Biochemist: The target is a globin from Pseudomonadota, possibly a single domain of a larger protein, and the binder is a 93-residue minibinder.

The target sequence is: MADPYDDLQQSYGRCLRGKNFIERFYEIFLASHPDIAPMFAATDFQKQRMALRRGISAAISHAAGSSLTKRTIDQMATTHSRAGHAPVPPELYRYWVDSLVQAVSEMDPEATPELMARWRQGMGAVVGTFIAQY

The starting binder is: MTFEEWFAEGEREAKAIMKIIAEPEKLSPETKEIHWARLQILVDFFEFTHDTLENELNEAPDSEGKRKKLFRKQMKQIEKALVSFRKAKGKLL

Here is the predicted structure of the unmutated complex.
């Protein structure tokens, strides 16, 4: 019954079971680079946190190789492209990855260097798609 | 992958999860965590696609009535699935 991608799903589940994982990720991300907070200048922090969570979900499913994710990831890439509804300069994605990995390392009591490398690999793959379509 | 193929795949995954969690009292905390996360991922995908369809519906010109009708139908399919996914997540709390 072992799914080779259960490690990221289980890690995510452990993080979400703790209080404030997405809020902590958001805090680290906003502080990671001065250009990031202005992108979230709108006052609706709930929608901004939902967008960050959706990126995590895309990355986990992409790492698992799910055919379900390709359509969704392509739509997200369009949204964040130069002409999309919410453009993201490509140089900022590394802060998203670094901030997520830091948040997981703080919040997952079973975090290991190998698990953190798995998180980086999953996030990096989806970021590669976003950058390629910018 | 077409919308219909994508939607069917999401429903199939949700149905498999719902079978596993049919008796949540028999599940370990670890099993509940993984399936709760799986359901949250489905919710995130379906919500994102719903938002994307809504934007396309609002931006499509009135001359494309058939296309707008399709978007409304797809949004309604997603809304119905989301009710089911959220109910399933509640069983794992």
């Amino acid at each position: 019954m072992a799914d080779p991608y259960d490690d990221l799903q289980q890690s995510y589940g452990r993080c979400l079971r703790g209080k404030n994982f997405i809020e902590r990720f958001y805090e680290i991300f906003l502080a990671s680079h001065p250009d990031i907070a202005p992108m979230f200048a709108a006052t609706d922090f709930q929608k901004q946190r939902m967008a960050l969570r959706r990126g995590i979900s895309a990355a986990i499913s992409h790492a698992a190789g799910s055919s379900l994710t390709k359509r969704t990831i392509d739509q997200m890439a369009t949204t964040h492209s130069r002409a999309g509804h919410a453009p993201v300069p490509p140089e900022l994605y590394r802060y998203w990855v670094d901030s997520l990995v830091q948040a997981v390392s703080e919040m997952d009591p079973e975090a290991t260097p190998e698990l953190m490398a798995r998180w980086r690999q999953g996030m990096g793959a989806v970021v590669g798609t976003f950058i390629a379509q910018y | 992958m077409t919308f219909e193929e994508w939607f069917a795949e999401g429903e199939r995954e949700a149905k498999a999860i719902m079978k596993i969690i049919a008796e949540p009292e028999k599940l370990s905390p670890e099993t509940k965590e993984i399936h709760w996360a799986r359901l949250q991922i489905l919710v995130d995908f379906f919500e994102f696609t719903h938002d994307t369809l809504e934007n396309e519906l609002n931006e499509a010109p009135d001359s494309e009535g058939k296309r707008k009708k399709l978007f409304r139908k797809q949004m309604k399919q997603i809304e119905k699935a989301l009710v089911s996914f959220r109910k399933a997540k509640g069983k794992l709390l």

Where do they meet?

Structural biologist: On a mostly helical surface. The binder's second helix runs from the target's Gly13, Leu16 and Arg17, past its positively charged Arg53 and Arg54, to its Thr72, Gln75 and Met76. The binder's first helix lies against a target loop at Leu68. Every structure and outcome we discuss comes from computation rather than measurement.

Biochemist: With the starting binder as our baseline, what does Glu33→Ser/Ile34→Leu do?

Structural biologist: The pair is predicted to improve binding and becomes the baseline. In the second helix, Glu33 forms a salt bridge with the target's Arg17 and also contacts its Gly13 and Arg14. The shorter serine stays against Gly13 and hydrogen-bonds to Arg17. Next door, Leu34 rests on the target's Gln9 and Gln10, which isoleucine only grazes. A closer fit may outweigh the lost salt bridge, but neither substitution can be credited alone.

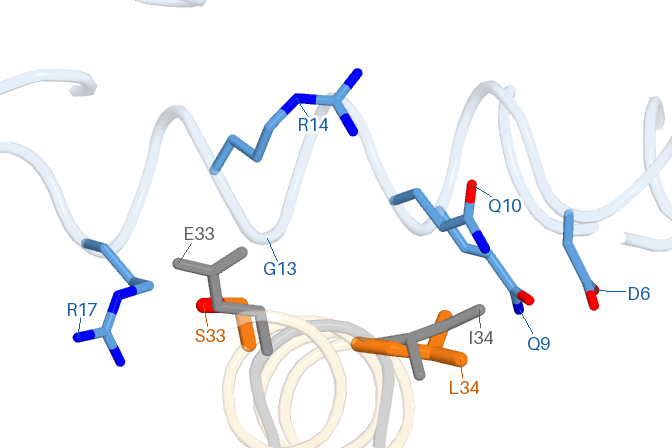
Glu33→Ser/Ile34→Leu, with old side chains in gray, new ones in orange and target residues, including Gln9, Gln10, Gly13 and Arg17, in blue. Here and below, any dashes link polar atoms that lie close in one sampled model; a bond that most other predictions lack is treated as absent in the text.

Biochemist: What about Phe45→Leu, farther along that helix?

Structural biologist: It is expected to enhance affinity greatly, so it joins the baseline. Phenylalanine contacts the target's Ser57, Ala58, Ser61, Leu68, Thr69 and Thr72, while leucine keeps only Leu68 and the threonines. Elsewhere, hydrogen bonds from the binder's Met1, Trp6 and Ser33 disappear, but its Phe48 reaches target Thr72 and its Thr52 hydrogen-bonds to target Gln75. The smaller hydrophobic side chain may let the helix settle where a rigid ring holds it off.

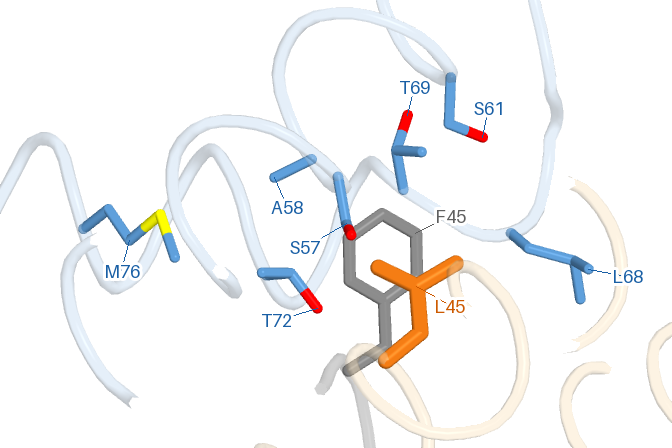
Phe45→Leu beside target Ser57, Ala58, Ser61, Leu68, Thr69 and Thr72.

Biochemist: How does Phe48→His fare?

Structural biologist: Predicted binding is about the same, and the baseline keeps phenylalanine. From the second helix, either ring lies against the target's Thr72, Gln75 and Met76. Histidine adds a hydrogen bond to Gln75, which may only repay the cost of taking a polar group out of water.

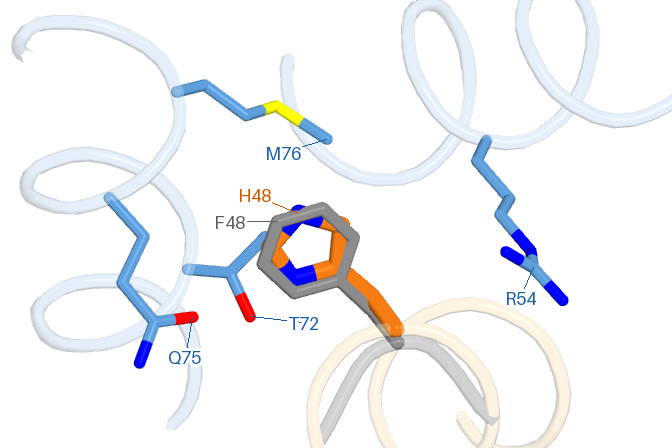
Phe48→His with target Thr72, Gln75 and Met76.

Biochemist: And Trp36→Tyr?

Structural biologist: This mutant is predicted to boost binding, and tyrosine is carried forward. Both aromatic side chains project from the second helix onto the target's Leu16 and Arg17. The binder's Lys32 also comes close to Arg17, a meeting of like charges that would not ordinarily help. The smaller ring may fit more comfortably, but the contacts do not explain the gain.

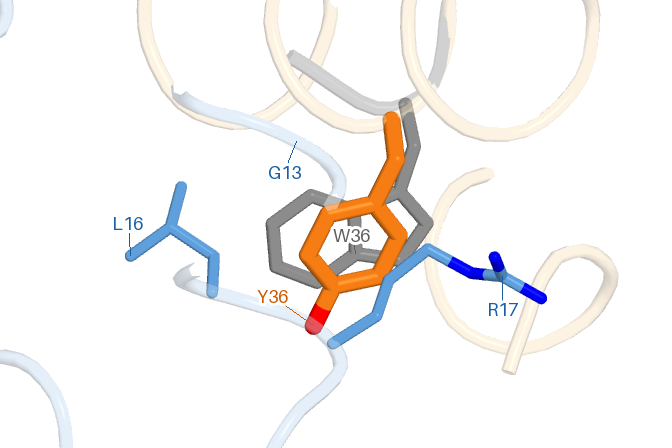
Trp36→Tyr near target Gly13, Leu16 and Arg17.

Biochemist: What happens with Ser33→Ala/Glu47→Lys?

Structural biologist: Expected affinity hardly moves, so the baseline stands. Alanine contacts the target's Gln10 and Gly13, just as serine now does. In the same helix, Glu47 forms salt bridges with the target's Arg53 and Arg54, whereas lysine puts a positive charge near Arg54. Those bridges may be dispensable, or the two substitutions may offset each other.

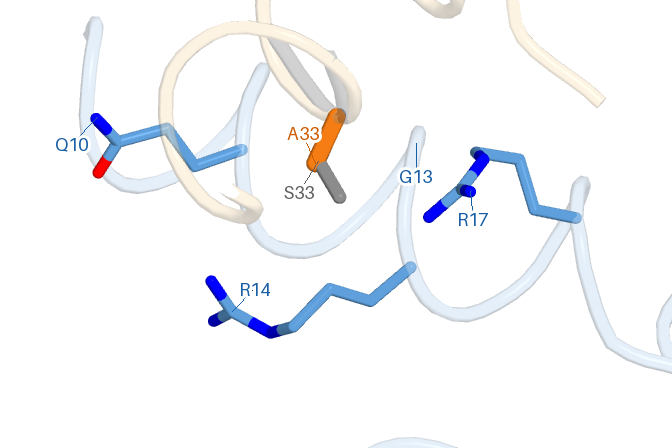
Ser33→Ala with target Gln10, Gly13, Arg14 and Arg17.

Biochemist: What does Asp44→Leu do?

Structural biologist: It is predicted to impair binding severely, and aspartate stays. Asp44, in the middle of the second helix, makes a salt bridge with the target's Arg53 and a hydrogen bond to its Ser57. Leucine still touches these and Arg54, but can form neither bond. The binder's Gln40 and Glu47 also lose their hold on Arg53. This patch seems to need a polar, negatively charged partner, beyond something that fills the space.

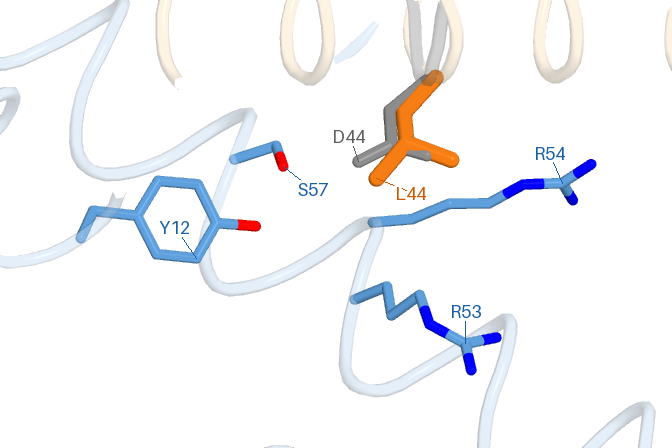
Asp44→Leu facing target Arg53, Arg54 and Ser57.

Biochemist: How about Thr52→Tyr?

Structural biologist: Tyrosine is expected to reduce affinity and is not kept. Thr52, toward the far end of the second helix, hydrogen-bonds to the target's Gln75, while the ring merely leans on it. New contacts elsewhere, including binder Trp6 with target Arg71, apparently fail to compensate for the lost bond or the added bulk.

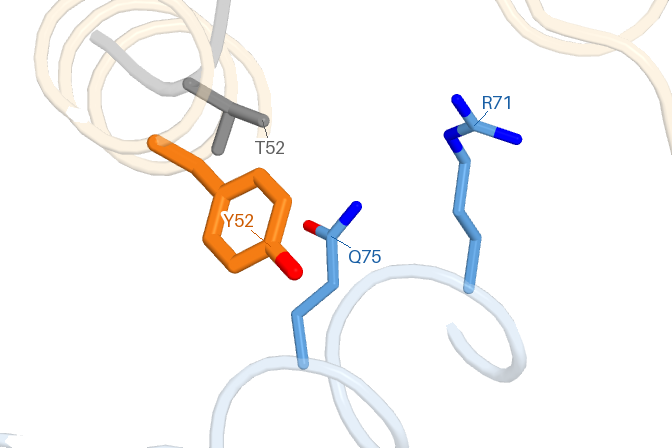
Thr52→Tyr beside target Arg71 and Gln75.

Biochemist: In the first helix, what is the effect of Gly10→Met?

Structural biologist: The substitution is predicted to diminish binding, so glycine remains. Methionine makes real contact with the target's Leu68, which glycine scarcely reaches, and the binder's Met1 joins it there. However, the bond from binder Thr52 to target Gln75 is lost. Extra bulk against the loop may shift how the whole binder sits.

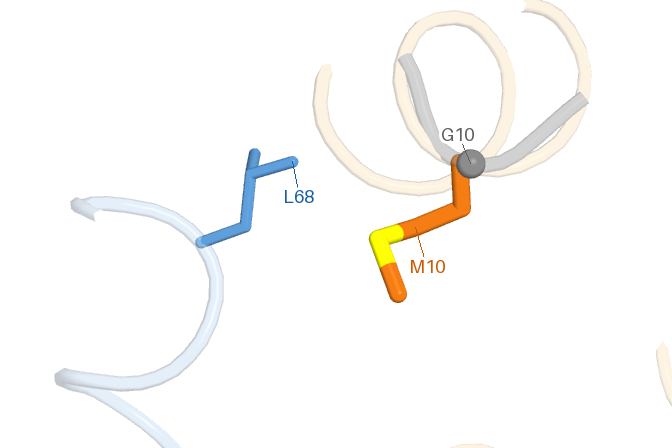
Gly10→Met next to target Leu68.

Biochemist: Back in the second helix, what about Ser33→Gln?

Structural biologist: That is predicted to impair binding, and the baseline retains serine. Serine lies against the target's Gln10 and Gly13, while glutamine trades Gln10 for Arg14. Binder Thr52 again loses its bond to target Gln75. Having no side chain, Gly13 allows a close approach, which probably suits a small residue opposite it. That fits the mutants containing serine or alanine here, although each carries another substitution.

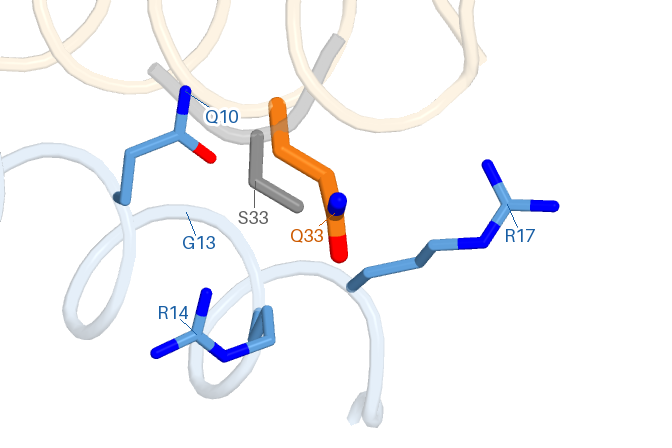
Ser33→Gln opposite target Gln10, Gly13 and Arg14.

Biochemist: What comes of Glu9→Thr?

Structural biologist: No real change in affinity is expected, and the baseline is unaltered. Both side chains reach from the first helix to the target's Leu68, which binder Leu45 also touches in this mutant. Glutamate's charge appears unnecessary for that contact.

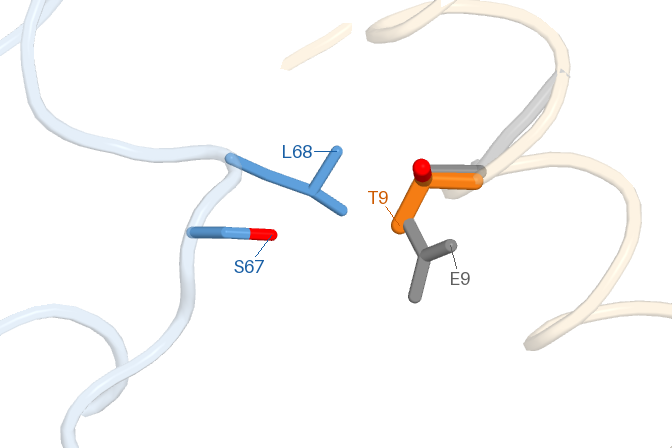
Glu9→Thr by target Ser67 and Leu68.

Biochemist: And Phe48→Gly?

Structural biologist: Binding is predicted to stay much the same, so Phe48 remains. Removing the ring gives up the contacts with the target's Thr72, Gln75 and Met76, leaving only a faint brush with its Arg54. The contacts do not explain why this costs so little. Together with the histidine mutant, it suggests that this side chain contributes less than its appearance implies.

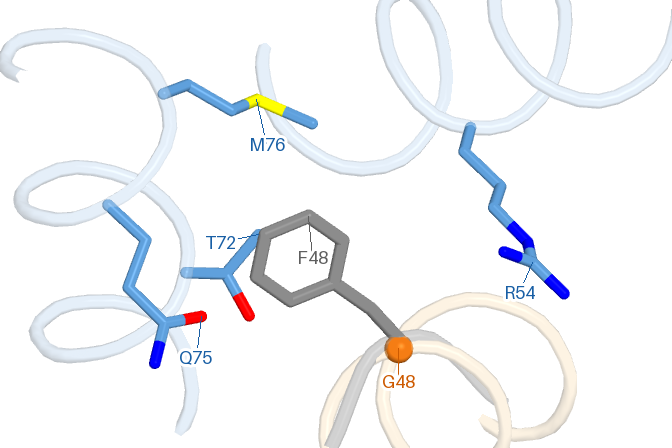
Phe48→Gly with target Arg54, Thr72, Gln75 and Met76.

Biochemist: How does Glu9→Tyr compare with the baseline?

Structural biologist: It is expected to reduce affinity and is set aside. Glutamate rests against the target's Leu68, but tyrosine only skims that residue and Ser67. Binder Leu45 gains contact with target Ala58 and Leu68, while binder Thr52 loses its bond to target Gln75. Since threonine is tolerated at position 9, a poorly fitting ring is a likelier cause than the missing charge.

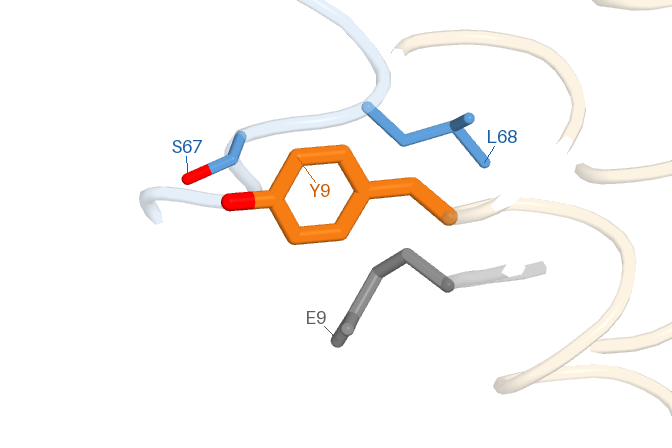
Glu9→Tyr near target Ser67 and Leu68.

Biochemist: What about Ala37→Gly?

Structural biologist: The prediction is for essentially unchanged binding, and alanine stays. Ala37, in the second helix, nestles against the target's Gln9 and Tyr12, which glycine hardly meets. Binder Leu34 also loses Gln9, but the binder's Tyr36, Gln40 and Ile41 pick up the target's Gly13, Tyr12 and Gln9, respectively. These neighbours may make up for the missing methyl group.

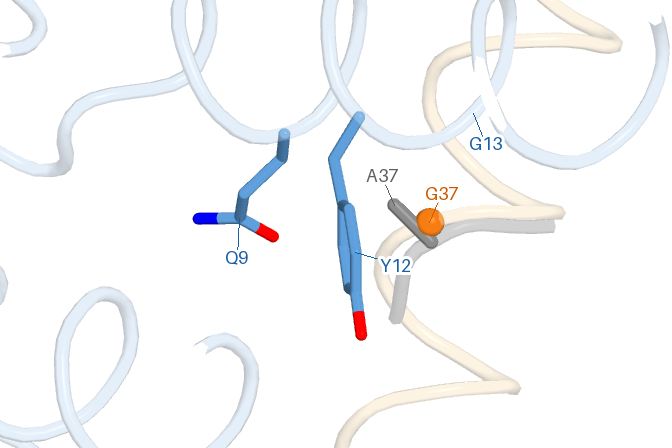
Ala37→Gly facing target Gln9, Tyr12 and Gly13.

Biochemist: What does Glu13→Arg/Leu93→Met do?

Structural biologist: Expected affinity is about level with the baseline, so neither is adopted. In the first helix, Glu13 only grazes the target's Leu68, whereas arginine lies against it and hydrogen-bonds to the target's Ser66 and Ser67. Binder Arg38 also gains a salt bridge to target Asp6 and a hydrogen bond to target Gln9. At the binder's C terminus, either residue 93 scarcely reaches target Arg17. The new bonds may be offset by the cost of immobilizing flexible, well-hydrated side chains.

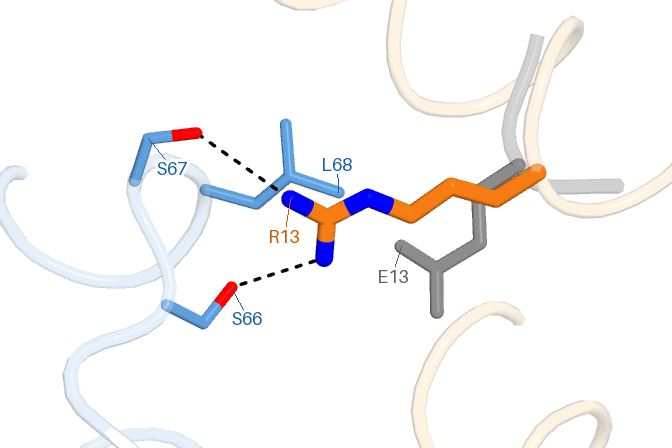
Glu13→Arg alongside target Ser66, Ser67 and Leu68.

Biochemist: How does Thr52→Ser fare?

Structural biologist: It is predicted to leave binding about where it is, and threonine is retained. Serine's hydroxyl preserves the hydrogen bond to the target's Gln75. Set beside the tyrosine mutant, this suggests that a short side chain with a hydroxyl is what matters, and that threonine's methyl group is optional.

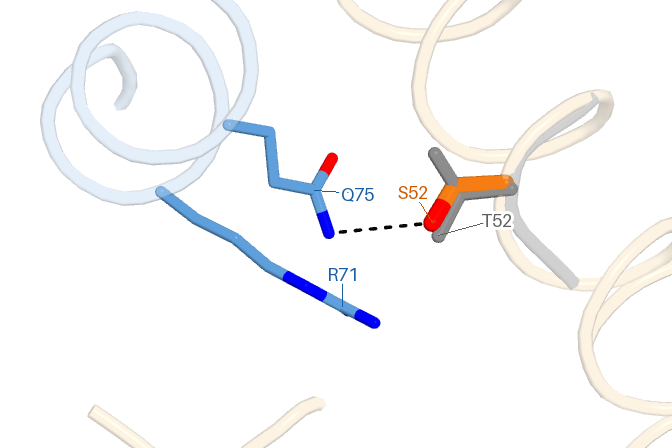
Thr52→Ser beside target Arg71 and Gln75.

Biochemist: And Gln40→Arg?

Structural biologist: Little difference in affinity is expected, so the baseline holds. Gln40, in the second helix, contacts the target's Leu16 and Arg53. Arginine keeps both and extends to target Tyr12, but brings its positive charge close to Arg53. Added contact and repulsion may roughly cancel.

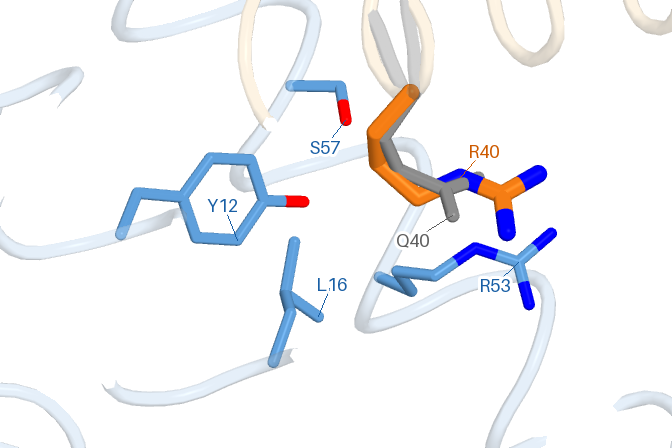
Gln40→Arg among target Tyr12, Leu16 and Arg53.

Biochemist: What happens with Gln40→Glu/Ile41→His?

Structural biologist: Together they are predicted to diminish binding, and neither is kept. Glu40 retains glutamine's contacts and adds a salt bridge to the target's Arg53. His41, like isoleucine, lies against the target's Tyr12, Ser57 and Ile60, and adds hydrogen bonds to its Gln9 and Ser57. A polar ring may suit that partly hydrophobic spot poorly despite the new bonds, but the pair does not show which substitution is responsible.

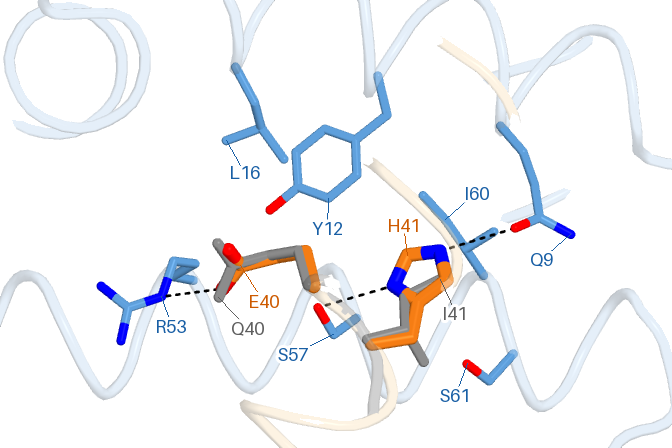
Gln40→Glu/Ile41→His with target Gln9, Tyr12, Leu16, Arg53, Ser57 and Ile60.

Biochemist: What is the effect of Glu13→Phe?

Structural biologist: Predicted binding is practically unaffected, and glutamate stays. It has only a glancing contact with the target's Leu68, and phenylalanine finds no consistent partner on the target. A hydrophobic ring presumably offers little without a surface to cover.

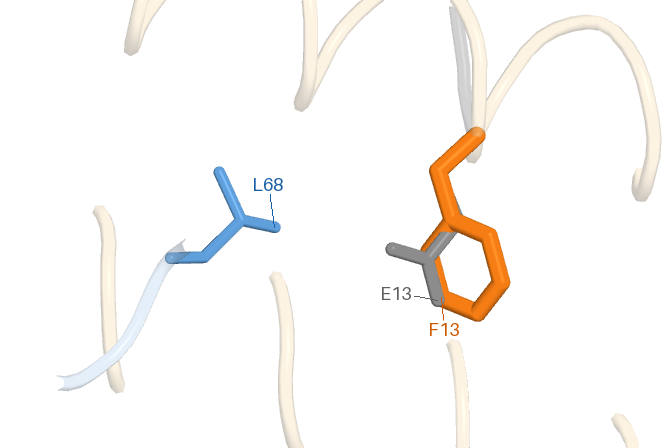
Glu13→Phe with target Leu68.

Biochemist: How about Leu45→Tyr?

Structural biologist: This mutant is expected to reduce affinity sharply, so leucine remains. In the baseline, Leu45 rests on the target's Thr69 and Thr72. Tyrosine keeps those, reaches its Ala58 and hydrogen-bonds to its Ser61, but binder Thr52 loses the bond to target Gln75. That bond is also absent with phenylalanine at 45, so both rings may wedge this part of the helix out of its preferred position.

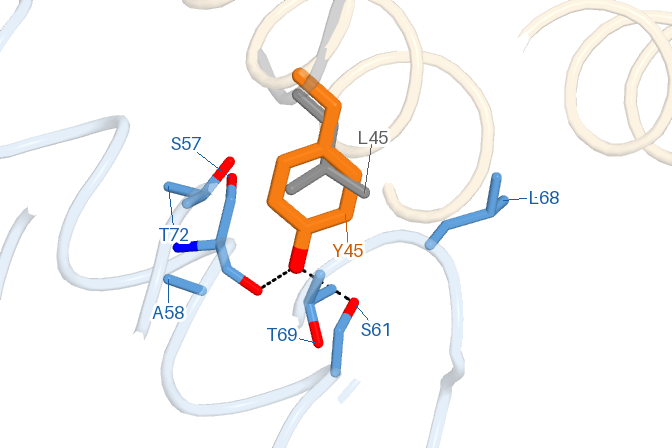
Leu45→Tyr beside target Ala58, Ser61, Thr69 and Thr72.

Biochemist: Which design comes out best overall?

Structural biologist: The one carrying Glu33→Ser/Ile34→Leu/Trp36→Tyr/Phe45→Leu, which is predicted to improve binding greatly over the start.

Its sequence is: MTFEEWFAEGEREAKAIMKIIAEPEKLSPETKSLHYARLQILVDLFEFTHDTLENELNEAPDSEGKRKKLFRKQMKQIEKALVSFRKAKGKLL

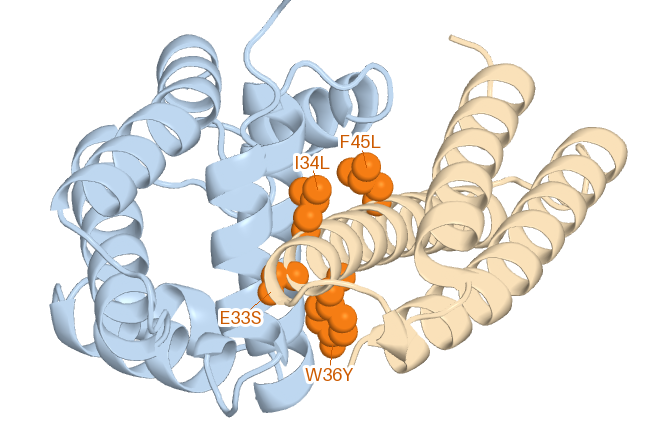
The whole final complex, with the target in pale blue, the binder in pale orange and the side chains that differ from the start as orange spheres.

Biochemist: So what does this target want from a binder?

Structural biologist: The predictions favor a closely seated second helix. Their strongest preferences are for binder Asp44, paired with the target's Arg53 and Ser57, and for a medium-sized aliphatic residue, Leu45, against the target's Thr69 and Thr72. They also favor tyrosine over tryptophan at 36, on target Leu16 and Arg17, and threonine or serine at 52, bonded to target Gln75. Several mutants with weaker predicted binding lose that bond, so it may be a sign of good seating.

A small residue at 33 seems to suit target Gly13. Binder Leu34 against target Gln9 and Gln10, and binder Ile41 against target Tyr12 and Ile60, also look favorable, though that evidence comes from paired substitutions. Binder positions 13, 37, 40 and 48 tolerate some variation.

The predictions argue against leucine at binder position 44, aromatic rings at 9, 45 or 52, and long side chains at 10 or 33. On this surface they favor side chains that fit the available space, and extra contacts or hydrogen bonds alone often bring no predicted gain.